Shaping a minibinder against a response regulator receiver protein

The starting design is a helical minibinder of 89 residues, which rests its first, second and fifth helices against a response regulator receiver protein from Desulfovibrionaceae. All structures and outcomes here are computed predictions, plausible but untested by experiment.

Target sequence: MTSARVMIVEDEAITAMATGAMLKRLGHVVAASVSTGEAALEAFFRHAPDLVLMDIRLDGDMDGIETACRMRRESNVPVVFVTAYVDERTRRLAAEAGPLAFVAKPLDEYDLDALLGQLPEIQAR

Starting binder: RRRRREERSERIAEQLEFLLRDEELAELFLDILINVLGPRYGDQAERVKAIAGDPERLAEEVRRLFEQHPEVQDRFARELERHMRAEEQ

Predicted structure:
């Protein structure tokens, strides 16, 4: 069994809890669950996750796109943007971070399992 | 603004129902929520306890509670985050 270490960046606590529960049911680990871009960057360097689930809209000064861009300057970590609504302009800006995918909220177990299945490095653990 | 809040509230209710159908997760959720409500929100705490075995009703009651009392949602979020940080590896 291969288990991924996944970071959740989500400012809504219930959403974060639900996502974490889905990951655990699928046999994966929540490496960190944070609510701001700054906390995400700090946790990212501490935990070295296999995948980052990033909400585009975060509380605070740094949104999810900027957060992902900063992570990707330091690492090739796969980032998946999870969002309720994305207009064309926001989608183009987010694409510059080179995300693995965009997924609409609410995230379900089927979508999550499919995303994790795209990570060949999970099996190389 | 009002439409955005309503859409967020509806998404929360769906995720609550999913989460609360798992007994262990529901127990953790309720433990945190009851502690956050405290004596000030005693009436709300009793309503939540009375329907704890019905995930659909509980999810709707919690959604309404957070909508009416954003300060309770804020405290719940902070307490849940503290719990999740304690589980970090």
């Amino acid at each position: 069994m291969t288990s991924a270490r996944v970071m959740i960046v989500e400012d809504e606590a219930i959403t974060a809890m639900a996502t974490g529960a889905m990951l655990k049911r699928l046999g994966h680990v929540v490496a960190a669950s944070v609510s701001t871009g700054e906390a995400a960057l700090e946790a990212f360097f501490r935990h070295a996750p296999d995948l980052v689930l990033m909400d585009i809209r975060l509380d605070g000064d740094m949104d999810g796109i900027e957060t992902a861009c900063r992570m990707r300057r330091e690492s090739n970590v796969p980032v998946v943007f999870v969002t309720a609504y994305v207009d064309e302009r926001t989608r183009r800006l987010a694409a510059e971070a080179g995300p693995l995918a965009f997924v609409a909220k609410p995230l379900d177990e089927y979508d999550l399992d499919a995303l994790l299945g795209q990570l060949p490095e999970i099996q190389a653990r | 603004r009002r439409r955005r809040r309503e859409e967020r509230s509806e998404r929360i209710a769906e995720q609550l129902e999913f989460l609360l159908r798992d007994e262990e997760l529901a127990e953790l959720f309720l433990d945190i929520l009851i502690n956050v409500l405290g004596p000030r929100y005693g009436d709300q705490a009793e309503r939540v306890k009375a329907i704890a075995g019905d995930p659909e009703r509980l999810a709707e009651e919690v959604r309404r509670l957070f909508e009416q009392h954003p300060e309770v949602q804020d405290r719940f979020a902070r307490e849940l985050e503290r719990h999740m940080r304690a589980e970090e590896q």

Binder leucines and phenylalanines cover a nonpolar helical patch formed by target Ile14, Met17, Ala18, Ala21 and Met22. Beside it, binder Asp22 and Glu87 form salt bridges with target Arg25 and Lys24, respectively. Each mutant is made from the best design so far, the parent, and compared with it. Residues belong to the binder unless marked as the target's.

Phe18 lies against target Ala18 and Met22, while the backbone of Gln89 hydrogen-bonds to target Arg5 and His47. True or false: p.Phe18Val with p.Gln89Leu changes predicted binding very little? False; it deteriorates, and no reliable placement emerges. Valine may be too short to replace the ring, though either substitution could be responsible.

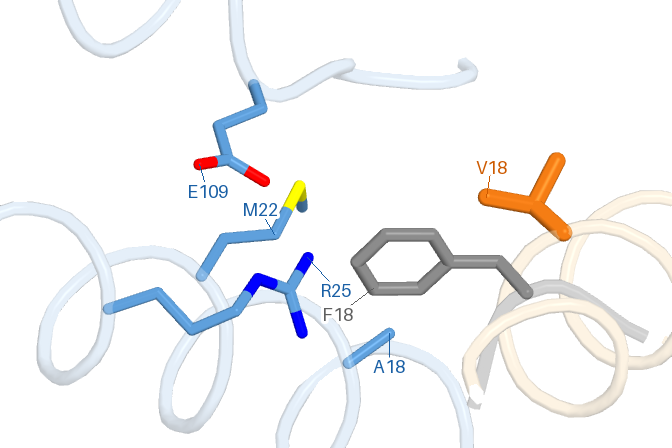
The p.Phe18Val site, with the old side chain gray, the new one orange, and target Ala18, Met22, Arg25 and Glu109 blue. Dashes in these pictures mark polar contacts in a single prediction; the text follows the consensus of the predictions, so the two can differ.

Phe29, in the second helix, touches target Ile14 and Met17, and Glu88, in the tail, touches target Ala32. What is the predicted binding outcome of p.Phe29Tyr with p.Glu88Leu? A reduction, with the binder's position left uncertain. One possibility is that tyrosine's hydroxyl suits the nonpolar patch poorly.

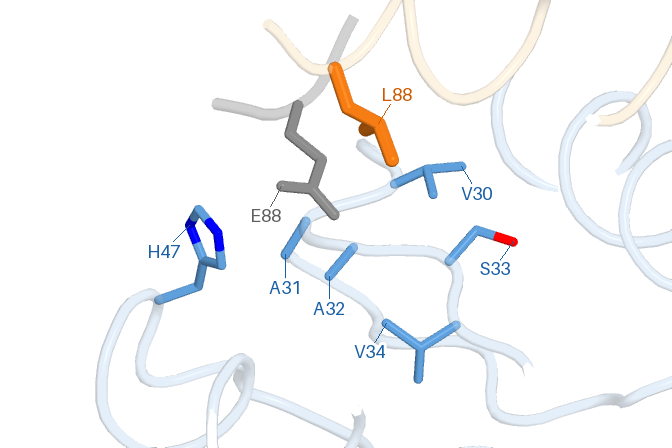
The p.Glu88Leu site beside target Val30, Ala31 and Ala32.

Asn35, in the second helix, has no stable contact with the target. Is the p.Asn35Asp mutant predicted to be the better binder? No, it is comparable. Aspartate also finds no partner, which may explain the tolerance, although Met84 loses contact with target Ser33.

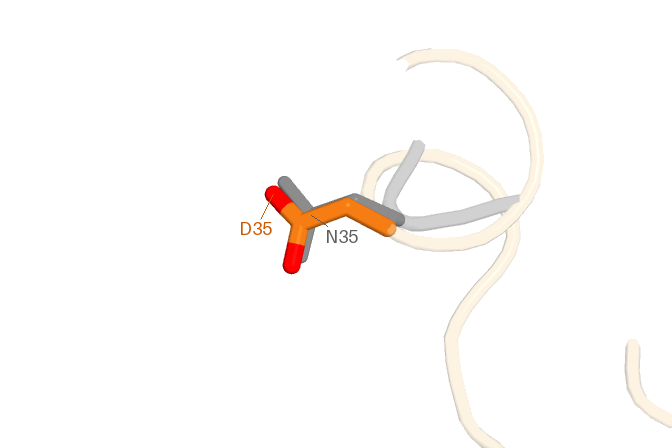
The p.Asn35Asp site, with no target residue close enough to draw.

In the first helix, Arg8 grazes target Glu12, Gln15 hydrogen-bonds to target Thr15, and Phe18 covers target Ala18 and Met22. With p.Arg8Trp, p.Gln15Leu and p.Phe18Ala, is modelled binding tightened or loosened? Loosened, by the look of it, with no dependable arrangement. Losing a hydrogen-bonding group or a ring could each hurt, as could tryptophan's bulk.

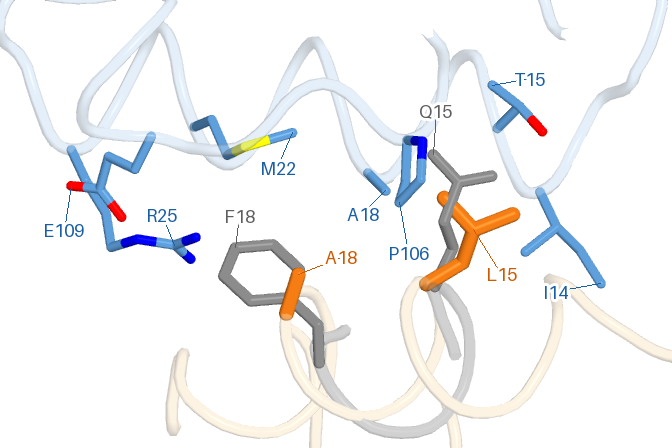
The p.Gln15Leu and p.Phe18Ala sites near target Thr15, Ala18 and Met22.

Glu88 meets a target strand at Ala32. Is predicted binding enhanced by p.Glu88Leu alone? No, it is essentially unaltered, although leucine spreads across target Val30, Ala31 and Ala32. This suggests that p.Phe29Tyr is the harmful member of the earlier pair.

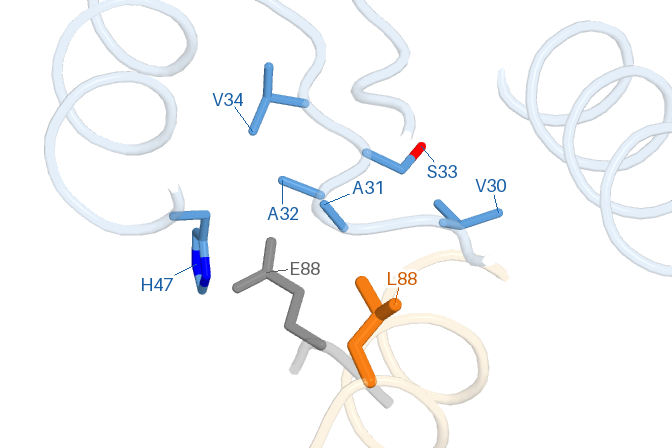
The p.Glu88Leu site along target Val30 to Val34.

Arg8 only brushes target Glu12, while Glu88 rests on target Ala32. Is the mutant with p.Arg8Ala and p.Glu88Gln expected to bind more strongly than the parent? No, equivalently. Ala8 has no lasting contact, and Gln88 adds a hydrogen bond to the backbone of target Ser33. Losses elsewhere, including Asp22's salt bridge, may offset that gain.

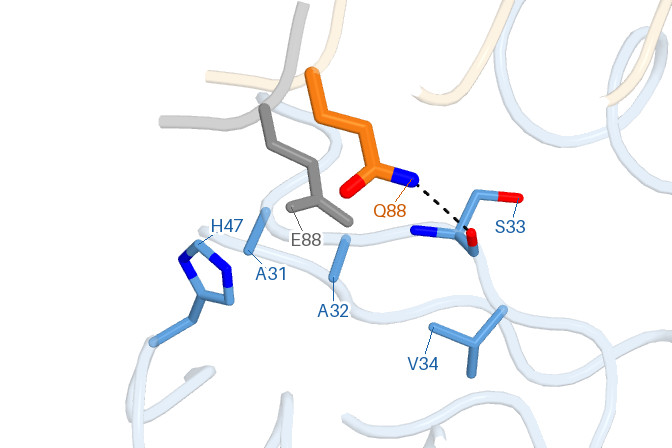
The p.Glu88Gln site beside target Ala32 and Ser33.

Leu19 sits on target Met17 and Ala18, and Met84 on target Ser33. True or false: p.Leu19Gln with p.Met84Gln leaves computed binding nearly unchanged? False; it deteriorates, and no trustworthy complex results. Both substitutions introduce polar amides, which probably costs most at position 19, over the nonpolar patch.

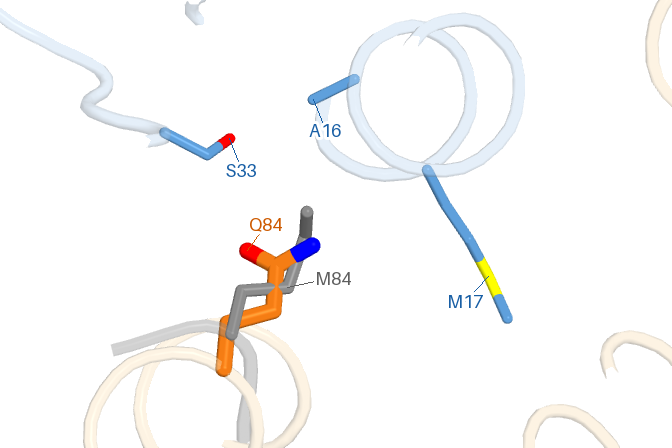
The p.Met84Gln site, overlaid on the parent's pose, near target Ala16, Met17 and Ser33.

Phe66 reaches from the fourth helix to target Ile14, and Glu88 touches target Ala32. What happens to predicted binding with p.Phe66His and p.Glu88Ala? It falls, and the docking becomes uncertain. Since position 88 tolerates other replacements, the more polar ring at 66 is the likelier cause.

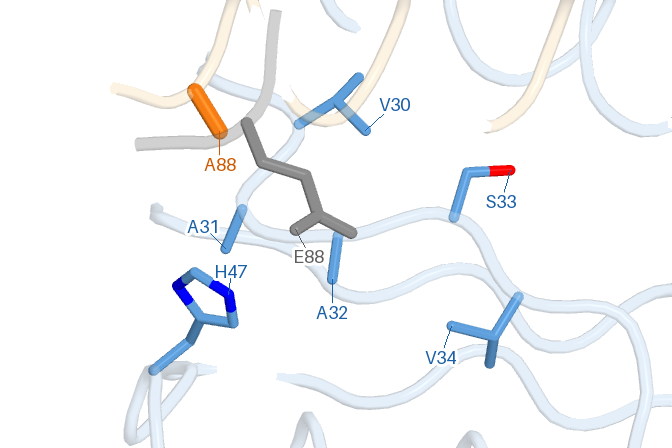
The p.Glu88Ala site near target Ala31, Ala32 and Ser33.

Leu25 contacts target Ala21, Leu80 contacts target Ala13 and Met17, and Glu88 contacts target Ala32. Do p.Leu25Lys, p.Leu80Ala and p.Glu88Phe make a better predicted binder? No, a worse one, without a convincing placement. Removing two leucines plausibly uncovers the nonpolar patch. The starting design remains the parent.

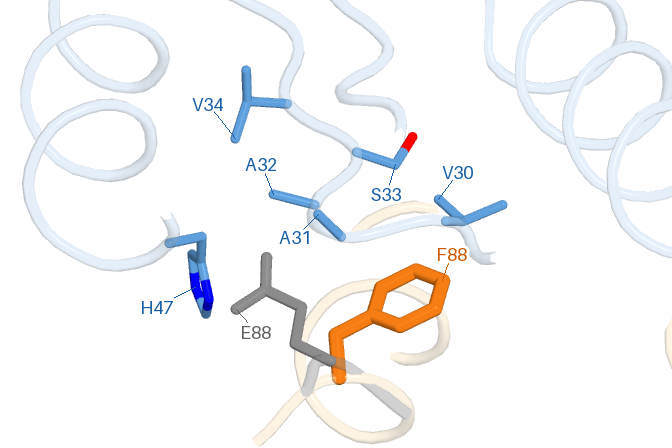
The p.Glu88Phe site near target Ala32 and His47.

In the fifth helix, Gln73 hydrogen-bonds to target Glu12, and Glu81 to target Ser35. With p.Gln73His and p.Glu81Arg, is modelled binding tightened or loosened? Greatly tightened, and this mutant becomes the parent. His73 only skims target Glu12 and Ile14. Arg81 lies against target Ala13 and hydrogen-bonds to target Ser33 and the backbone of target Glu10. A long, positive side chain probably suits this acidic neighborhood, though the two substitutions are not tested separately.

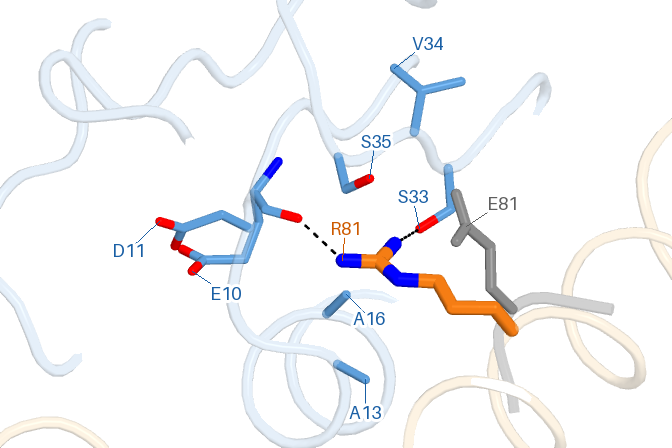
The p.Glu81Arg site among target Glu10, Ala13, Ser33 and Ser35.

Leu19 covers target Met17 and Ala18, while Arg81 links target Glu10 and Ser33. Is predicted binding enhanced by p.Leu19Glu with p.Arg81Met? No, it is sharply diminished. Glu19 gains a salt bridge to target Arg25 but leaves target Met17, Met81 touches target Ala13 and Val34 without hydrogen bonds, and Phe18 loses its packing. One new salt bridge apparently cannot repay these losses.

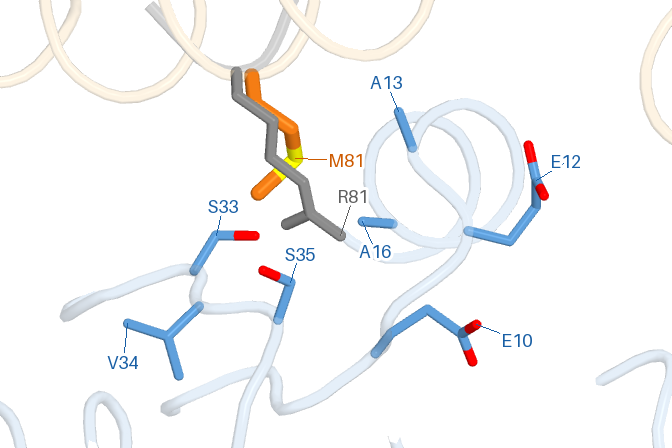
The p.Arg81Met site near target Glu10, Ala13 and Val34.

Leu16 touches target Ile14, Phe18 touches target Ala18, Met22 and Arg25, and Glu88 now hydrogen-bonds to the backbone of target Ser33. Is the mutant with p.Leu16Val, p.Phe18Ile and p.Glu88Gln a stronger predicted binder than the parent? No, far weaker. Val16 hardly reaches target Ile14, Ile18 has no stable contact, and Gln88 keeps only target Ala32. The smaller, beta-branched side chains probably lack reach, and they also favor helices less.

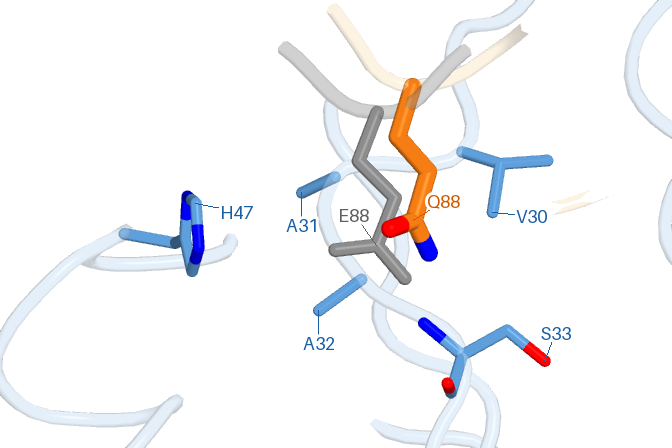
The p.Glu88Gln site near target Ala31, Ala32 and Ser33.

Ile12 meets target Glu12 and Ile14, Phe18 lies across target Ala18, Met22 and Arg25, and Leu25 meets target Ala21. True or false: p.Ile12Val, p.Phe18Tyr and p.Leu25Tyr together change predicted binding very little? False; it improves, and all three pass into the new parent. Val12 keeps the same partners, Tyr18 hydrogen-bonds to target Glu109, and Tyr25 spans target Met17 and Ala21. The tyrosines' added reach may help, but the credit belongs to the set.

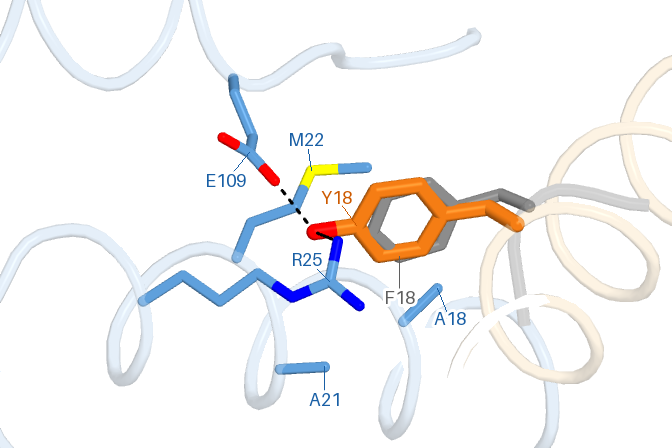
The p.Phe18Tyr site near target Met22, Arg25 and Glu109.

Arg11 leans on a target loop at Lys105 and Pro106, and Phe66 now just grazes target Ile14. What is the predicted binding outcome of p.Arg11Tyr with p.Phe66Tyr? No meaningful shift, so the parent stays. Tyr11 adds target Ala84, while Tyr66 rests on target Ile14 and hydrogen-bonds to target Glu12. The contacts do not explain the lack of gain.

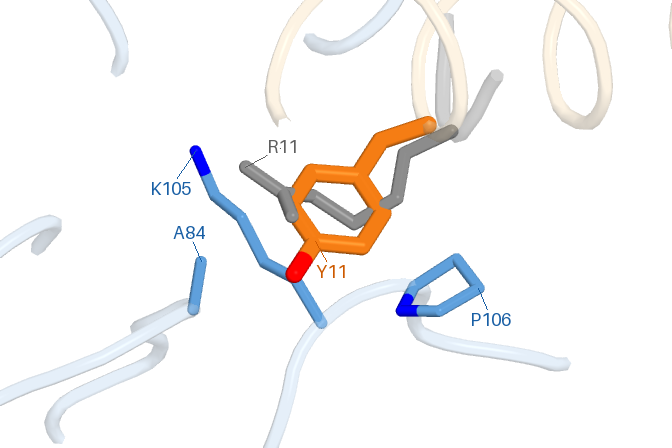
The p.Arg11Tyr site beside target Ala84, Lys105 and Pro106.

Phe76, in the fifth helix, presses against target Ile14. Is the p.Phe76His mutant predicted to be the better binder? Yes, and it becomes the parent. His76 has no stable target contact, but Phe29 gains target Ile14 and Gln15 gains target Pro106. The benefit may be indirect, with a smaller ring letting other residues settle.

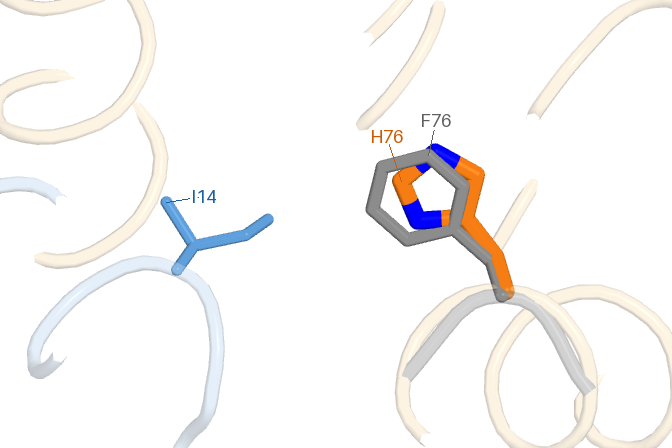
The p.Phe76His site with target Ile14.

Binder Glu14, in the first helix, lightly touches target Pro106. With p.Glu14Val, is modelled binding tightened or loosened? Seemingly neither, so the substitution is not kept. Valine settles against that proline and Tyr18 gains target Ala18, but these additions are perhaps too small to matter.

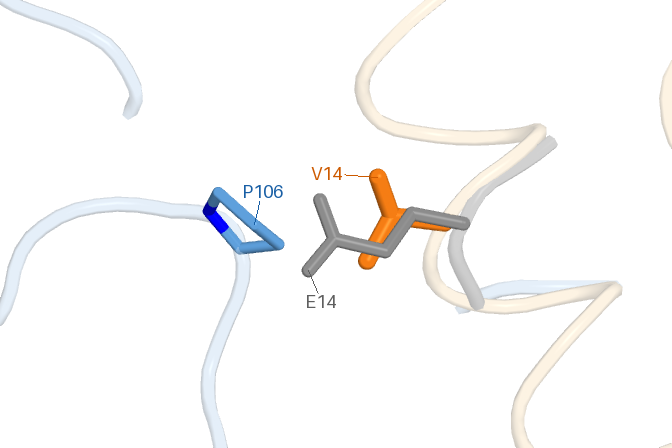
The p.Glu14Val site with target Pro106.

The best design overall carries p.Ile12Val, p.Phe18Tyr, p.Leu25Tyr, p.Gln73His, p.Phe76His and p.Glu81Arg. It is predicted to bind far better than the starting design, through a confidently modelled interface.

Final binder: RRRRREERSERVAEQLEYLLRDEEYAELFLDILINVLGPRYGDQAERVKAIAGDPERLAEEVRRLFEQHPEVHDRHARELRRHMRAEEQ

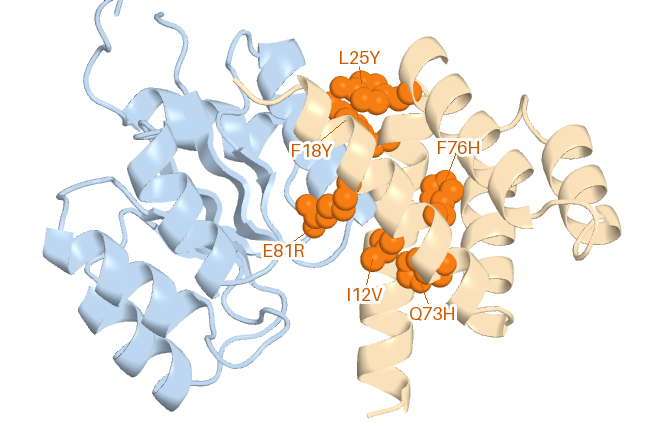
The final complex, with the target pale blue, the binder pale orange, and side chains that differ from the start as orange spheres.

The predictions favor a binder that covers target Ile14, Met17, Ala18 and Ala21 with sizeable, largely nonpolar side chains: leucines at 16, 19 and 80, phenylalanine at 29 and tyrosine at 25. Around that core, they favor Tyr18 reaching target Arg25 and Glu109, and Arg81 linking target Glu10 and Ser33, with acids retained at 22 and 87 opposite target Arg25 and Lys24. Histidine is preferred to phenylalanine at 76.

Judging from combined substitutions, the predictions discourage losing the ring at 18, making 19 polar, adding a hydroxyl at 29 and shortening the core leucines. Extra contacts at binder positions 11, 14 and 88 bring no clear predicted gain.